# Mutations in a nanobody designed against a helix-turn-helix protein

The target is a DNA-binding helix-turn-helix protein from Dialister micraerophilus.

Target sequence: MNKKSISVEKTDAVEYMRSFLTEEEKTVLDFQTKLICQFIEARKKQGISQRKLAELTEMKQPSIAKIEKEVTCPQINTLIKLLLPLGKTLAVVPIEK

Starting nanobody (VHH), numbered sequentially along the chain: QVQLVESGGGLVQAGGSLRLSCAASGIDGVVALMAWYRQDPGKQRALVARIAIAGGTRYDDSVKGRFTISRDNAKNTVHLQMNSLKPEDTAVYYCNAFVVPGNAEYWGQGTQVTVSS

Predicted starting complex, target first:
Amino acid sequence: MNKKSISVEKTDAVEYMRSFLTEEEKTVLDFQTKLICQFIEARKKQGISQRKLAELTEMKQPSIAKIEKEVTCPQINTLIKLLLPLGKTLAVVPIEK
Amino acid sequence: QVQLVESGGGLVQAGGSLRLSCAASGIDGVVALMAWYRQDPGKQRALVARIAIAGGTRYDDSVKGRFTISRDNAKNTVHLQMNSLKPEDTAVYYCNAFVVPGNAEYWGQGTQVTVSS
Repeated sequence: MNKKSISVEKTDAVEYMRSFLTEEEKTVLDFQTKLICQFIEARKKQGISQRKLAELTEMKQPSIAKIEKEVTCPQINTLIKLLLPLGKTLAVVPIEK
Repeated sequence: QVQLVESGGGLVQAGGSLRLSCAASGIDGVVALMAWYRQDPGKQRALVARIAIAGGTRYDDSVKGRFTISRDNAKNTVHLQMNSLKPEDTAVYYCNAFVVPGNAEYWGQGTQVTVSS
């Protein structure tokens, strides 16, 4: 019988998927990931669970979980709803790197 | 010191209207959620309506269509417009606020609403 542990390297899968993207698409995807990471960091830093944030926003907890796993790309209005109770907002800033 | 001050309660005839108001002061942070609860004698406080900072609302089924919750984020003030009042709406109504950071919950002292038949 099979004794191997099944392990999938996320880095290898990510690099394969990225090989099909234009440079513009990579830039957009990297920004989206950075923004979601910043949102997750803000939520965790304040000690607020996904379930509690769902209560604070009148959103469904599975919807928040999907956004944080990057299964769905949230609209700007959805991001603002999530960020406002955390005391955060969105802004247009200069490109620096 | 955080303070929640309710106003607008009182005595009203059935079918009438009242507007409850609650102002939160001394807040260090964001008032993520504001709500109205009611308490009947010998019972736990029950949610009547709540409103998130971004505008999402939730109502108890018994008040849907009759009560409207609203908030003024600039003033940290929440309102409850109570229309088509019934004698069963008689209770002490409490303002409630959830503040971030700190994840602290605050309560007002309550305002009496009495609906006579």

All structures and effects on binding described here are computed, and none has been tested by experiment.

## Val30→Tyr

When introduced into the starting binder, Val30→Tyr is predicted to impair binding severely. Val30, in CDR1, rests against target Pro85, whereas the tyrosine design cannot be placed reliably on the target. The aromatic ring may be too large for the space beside the proline. The starting design remains the incumbent, the best design so far and the basis for the next.

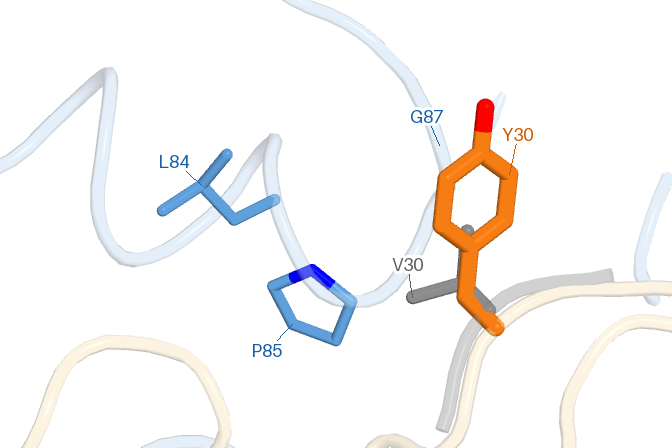
Val30→Tyr, with the old side chain in gray, the new one in orange, and target Leu84, Pro85 and Gly87 in blue. The close-ups each come from a single predicted structure, whose polar contacts are dashed; the text goes by what most predictions agree on, which may be fewer bonds.

## Ile53→Tyr

The prediction for Ile53→Tyr is that binding is sharply down. Ile53, in CDR2, makes nonpolar contact with Leu84 and Pro85 on a target helix, and with tyrosine no credible bound arrangement emerges. A longer, rigid side chain with a polar tip plausibly suits this patch less well than an aliphatic one. Isoleucine stays.

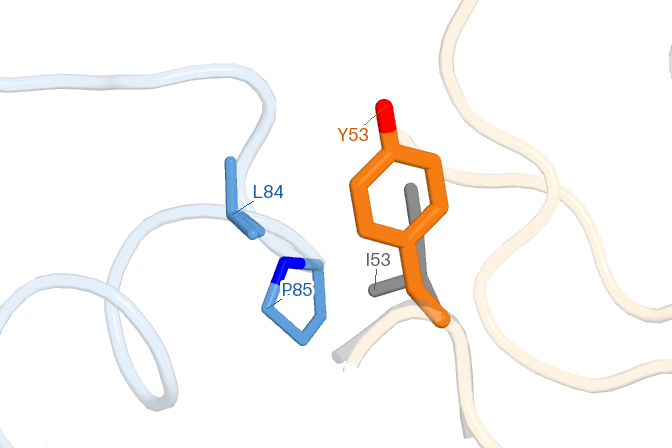
Ile53→Tyr beside target Leu84 and Pro85.

## Leu33→Gln

In terms of predicted binding, the Leu33→Gln design is improved. Leu33, in CDR1, lies against target Leu56. Glutamine preserves that contact and adds a hydrogen bond to the backbone of target Glu55, so it probably helps by combining a carbon stem that can pack with an amide that can bond. Elsewhere, binder Val30 gains contact with target Gly87, and binder Val100 with target Leu86. This design becomes the incumbent.

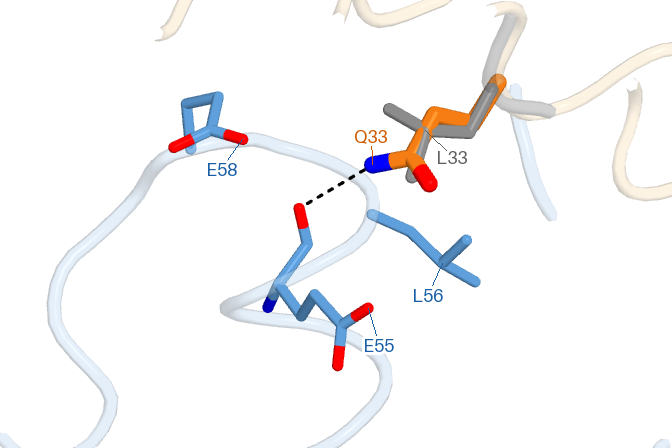
Leu33→Gln with target Glu55, Leu56 and Glu58.

## Pro101→Tyr

Following Pro101→Tyr, the target is expected to be bound less well than by the incumbent. Proline and tyrosine alike only graze target Gln46 from this CDR3 position. The recently gained contacts with target Gly87 and Leu86 disappear, while binder Val100 now meets target Pro85 and binder Arg50 packs against target Glu58. Removing the backbone constraint of proline may let the loop settle less favorably. Proline is retained.

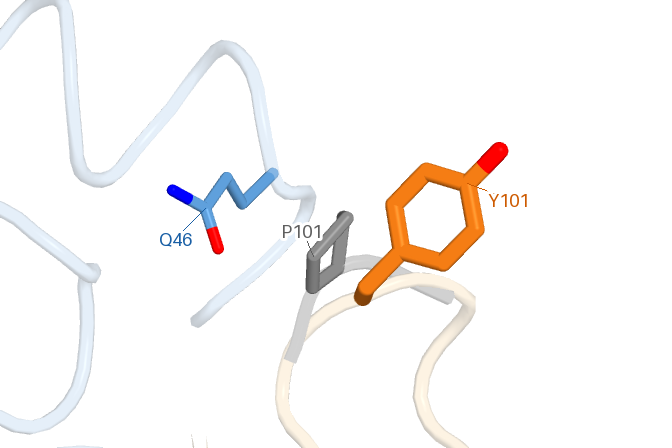
Pro101→Tyr near target Gln46.

## Val30→Tyr + Ile53→Phe + Pro101→Leu

With Val30→Tyr + Ile53→Phe + Pro101→Leu in place, modeled binding falls steeply. In the incumbent, Val30 and Ile53 together cover target Leu84, Pro85 and Gly87, while Pro101 brushes target Gln46. The mutant has no dependable bound structure. Val30→Tyr was very damaging alone and could suffice here, but the three effects cannot be separated. None of the mutations is kept.

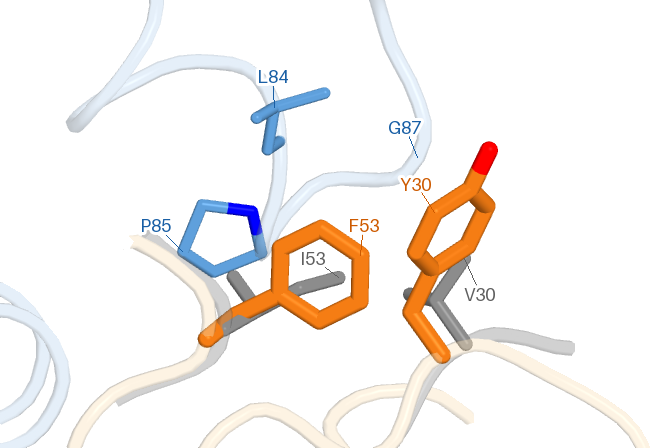
Val30→Tyr + Ile53→Phe with target Leu84, Pro85 and Gly87.

## Arg58→Lys

In the Arg58→Lys design, predicted recognition of the target is about equal to that of the incumbent. Binder Arg58, in CDR2, forms a salt bridge with target Glu58 in the starting model but makes only marginal contact in the incumbent. Lysine keeps both the positive charge and this faint contact, which may explain the tolerance. Arginine stays.

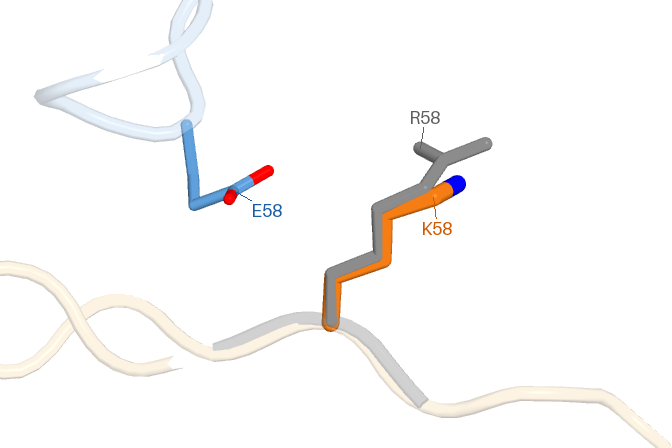
Binder Arg58→Lys opposite target Glu58.

## Phe98→Leu

Introduced into the incumbent, Phe98→Leu greatly impairs computed binding. The ring of Phe98, in CDR3, lies against the helical target residues Lys52 and Leu56, and the leucine design finds no convincing position on the target. Leucine is also hydrophobic, so the reach and flat face of the ring probably matter. Phenylalanine is retained.

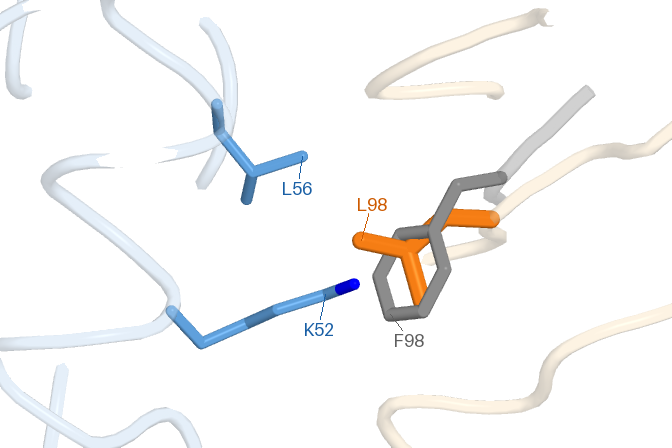
Phe98→Leu with target Lys52 and Leu56.

## Val100→Thr

For Val100→Thr, the prediction is that binding is up. Val100, in CDR3, packs against target Gln46, Ile48 and Leu86. Threonine exchanges these contacts for a hydrogen bond to the backbone of target Pro85, and binder Pro101 settles onto target Gln46. Threonine resembles valine in shape but has a hydroxyl in place of a methyl group, which likely anchors the loop to an available carbonyl. The mutation joins Gln33 in the new incumbent.

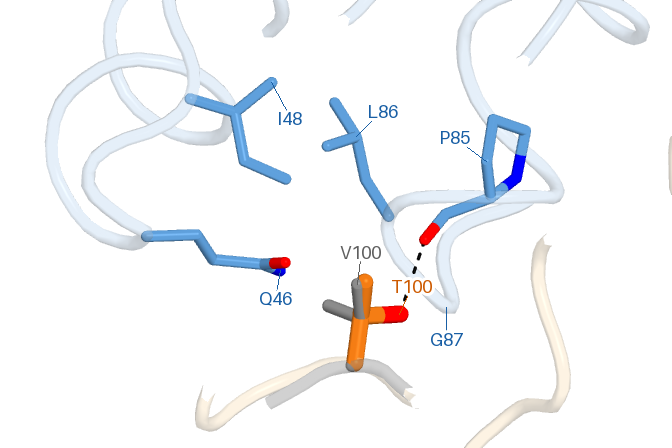
Val100→Thr among target Gln46, Ile48, Pro85, Leu86 and Gly87.

## Ala104→Ile

As far as modeled binding goes, the Ala104→Ile design is essentially unchanged. Neither side chain at this CDR3 position makes persistent contact with the target, so the added hydrophobic surface apparently has no partner there. Alanine stays.

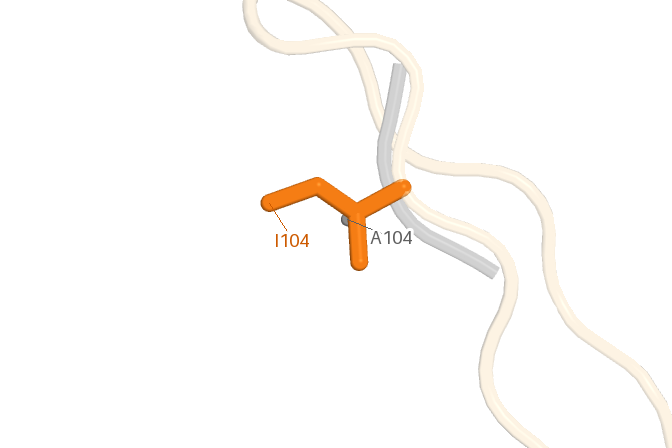
Ala104→Ile, with no target residue close enough to be drawn.

## Ala52→Gly + Thr57→Tyr + Glu105→Asp

Following Ala52→Gly + Thr57→Tyr + Glu105→Asp, the target is predicted to be bound better than by the incumbent. In CDR2, Ala52 rests on target Thr57, whereas glycine only skims target Leu56. Binder position 57 grazes target Glu58 both before and after, and position 105, in CDR3, has no lasting contact in either form.

The gains appear elsewhere: binder Phe98 now also reaches target Ile48, and binder Asn103 adds a hydrogen bond to the backbone of target Gly47. The nanobody may sit a little differently, although no single mutation can be credited. All three pass into the new incumbent.

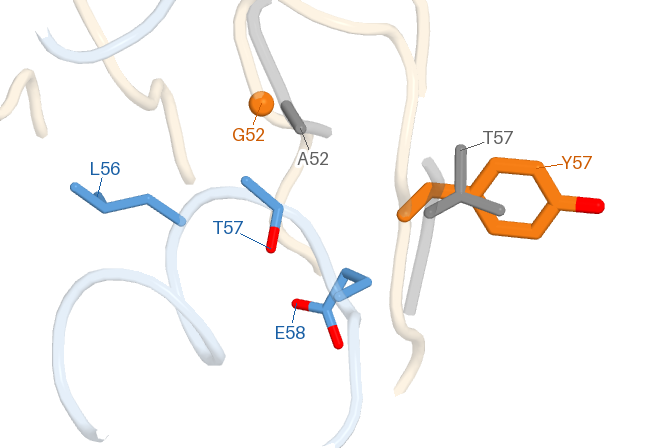
Binder Ala52→Gly + Thr57→Tyr with target Leu56, Thr57 and Glu58.

## Ala54→Val + Phe98→Leu + Asn103→Phe

With Ala54→Val + Phe98→Leu + Asn103→Phe in place, predicted binding falls far below that of the incumbent. Beforehand, Ala54 in CDR2 contacts target Lys81, Phe98 covers target Ile48, Lys52 and Leu56, and Asn103 bonds to the target backbone at Gln46 and Gly47. Afterward, the complex cannot be modeled reliably. Phe98→Leu alone was already very costly, and a phenylalanine side chain at 103 cannot replace an amide in hydrogen bonding, but each mutation's share is unknown. The design is set aside.

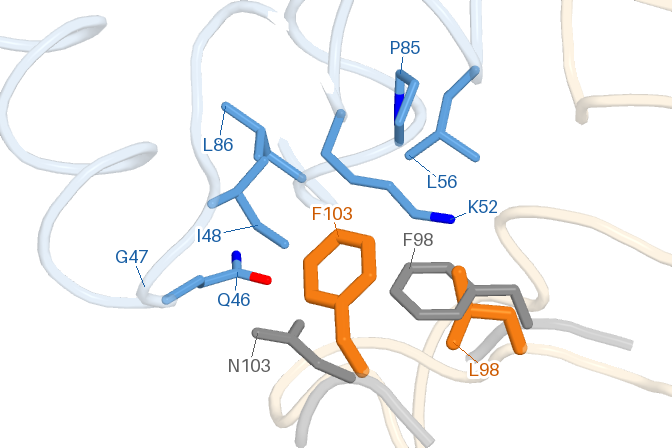
Asn103→Phe + Phe98→Leu with target residues including Gln46, Gly47, Ile48, Lys52 and Leu56.

## Ile53→Val

In the Ile53→Val design, computed recognition of the target roughly matches that of the incumbent. Valine maintains the contacts of isoleucine with target Leu84 and Pro85, suggesting that a shorter branched side chain fits where tyrosine did not. The hydrogen bond from binder Asn103 to target Gly47 is lost without evident cost, which cautions against attributing the earlier gain to that bond alone. The incumbent keeps isoleucine.

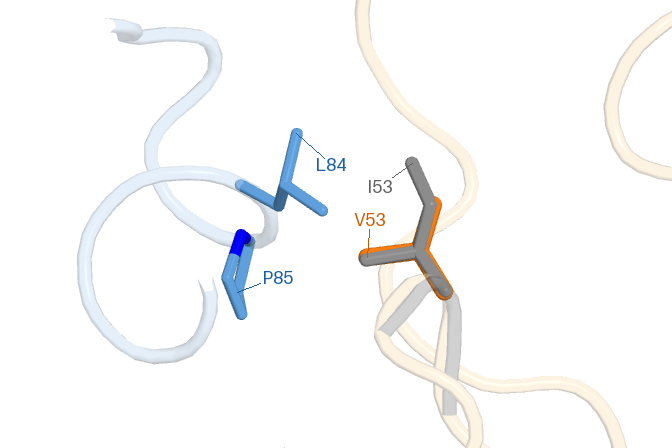
Ile53→Val beside target Leu84 and Pro85.

## Val30→Gly + Ala54→Trp + Thr100→Phe

When introduced together, Val30→Gly + Ala54→Trp + Thr100→Phe are expected to impair binding heavily. The original residues respectively touch target Gly87, lie against target Lys81 and bond to the backbone of target Pro85. The mutant yields no trustworthy complex. Lost packing at 30, crowding by the large rings and removal of the threonine hydroxyl are all possible causes, and this design does not distinguish them. The incumbent stands.

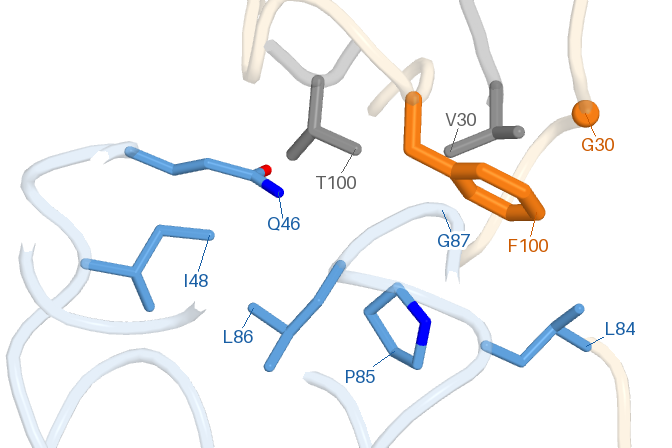
Thr100→Phe + Val30→Gly with target Gln46, Ile48 and Leu84 through Gly87.

## Arg58→Lys in the Tyr57 background

The prediction for Arg58→Lys in the present incumbent is that binding is about flat. Here binder Arg58 does form a salt bridge with target Glu58, which the shorter lysine scarcely reaches. The bridge therefore seems dispensable, perhaps because binder Arg50 pairs with the same glutamate. Arginine again stays.

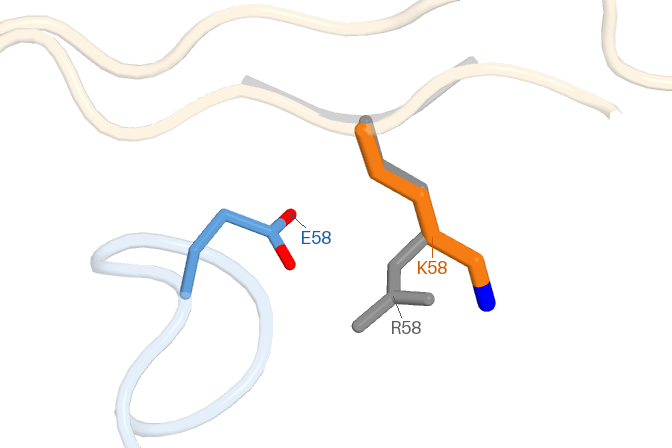
Binder Arg58→Lys near target Glu58.

## Arg50→His

In terms of predicted binding, the Arg50→His design is severely impaired. Arg50, in CDR2, packs against target Glu55 and forms salt bridges with both Glu55 and Glu58. Histidine retains the packing but neither bridge. Since it is shorter and mostly uncharged at neutral pH, the loss points to charge pairing as the main contribution of this position. The mutation is dropped.

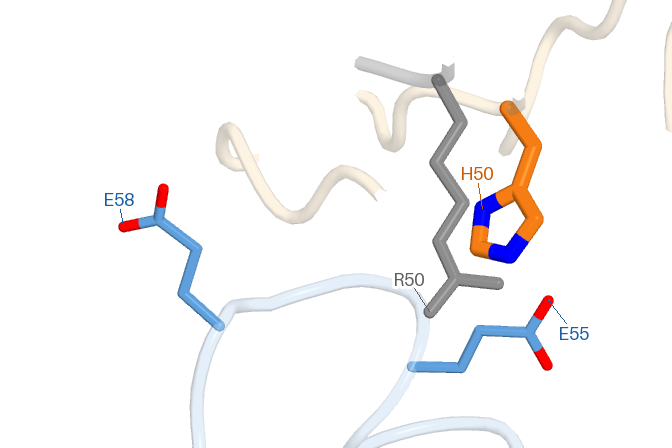
Arg50→His with target Glu55 and Glu58.

## Arg50→Asn

Following Arg50→Asn, the target is expected to be bound far less well than by the incumbent. Asparagine loses the salt bridges and the packing against target Glu55, leaving only a glancing contact with target Glu58. As with histidine, polarity seems a poor substitute for a long, positively charged side chain. Arginine is retained.

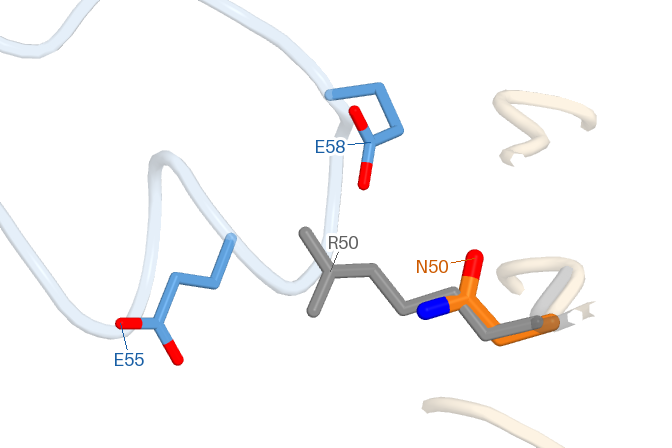
Arg50→Asn with target Glu55 and Glu58.

## The final design and what the target favors

The best design overall carries Leu33→Gln + Ala52→Gly + Thr57→Tyr + Val100→Thr + Glu105→Asp. It is predicted to bind far better than the starting nanobody, although confidence in its modeled interface is moderate.

Final sequence: QVQLVESGGGLVQAGGSLRLSCAASGIDGVVAQMAWYRQDPGKQRALVARIGIAGGYRYDDSVKGRFTISRDNAKNTVHLQMNSLKPEDTAVYYCNAFVTPGNADYWGQGTQVTVSS

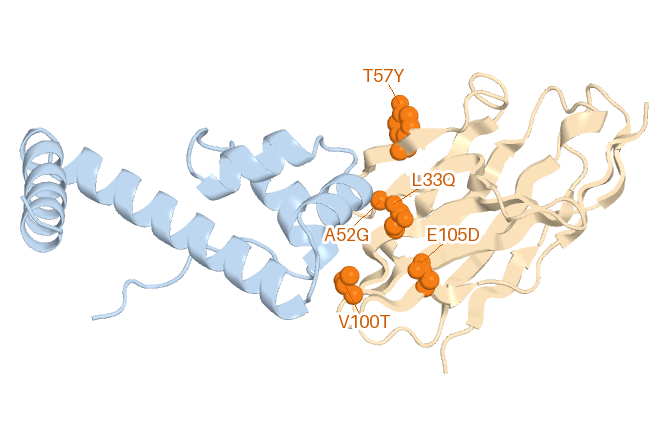
The whole final complex, with the target in pale blue, the binder in pale orange, and side chains that differ from the start as orange spheres.

The predictions favor a binder that combines charge pairing with closely fitted nonpolar contacts. Arginine at binder position 50 serves target Glu55 and Glu58, and an aromatic ring at 98 covers target Ile48, Lys52 and Leu56. Around target Leu84, Pro85 and Gly87, compact aliphatic residues are preferred: valine at binder position 30, and isoleucine or valine at 53. Binder Ala32 and Ala54 add packing, though neither was varied alone.

The models also favor polar side chains within reach of the target backbone, notably threonine at binder position 100. Glutamine is preferred to leucine at 33, although its hydrogen bond is not evident in the final complex. Binder Asn103 bonds to the target backbone too, but its contribution was never isolated, and Gly52, Tyr57 and Asp105 are supported only as a set.

Lysine at binder position 58 and isoleucine at 104 make little predicted difference. The changes to avoid, on these predictions, are tyrosine at 30 or 53, leucine at 98, a shorter neutral residue at 50 and, less severely, tyrosine in place of Pro101.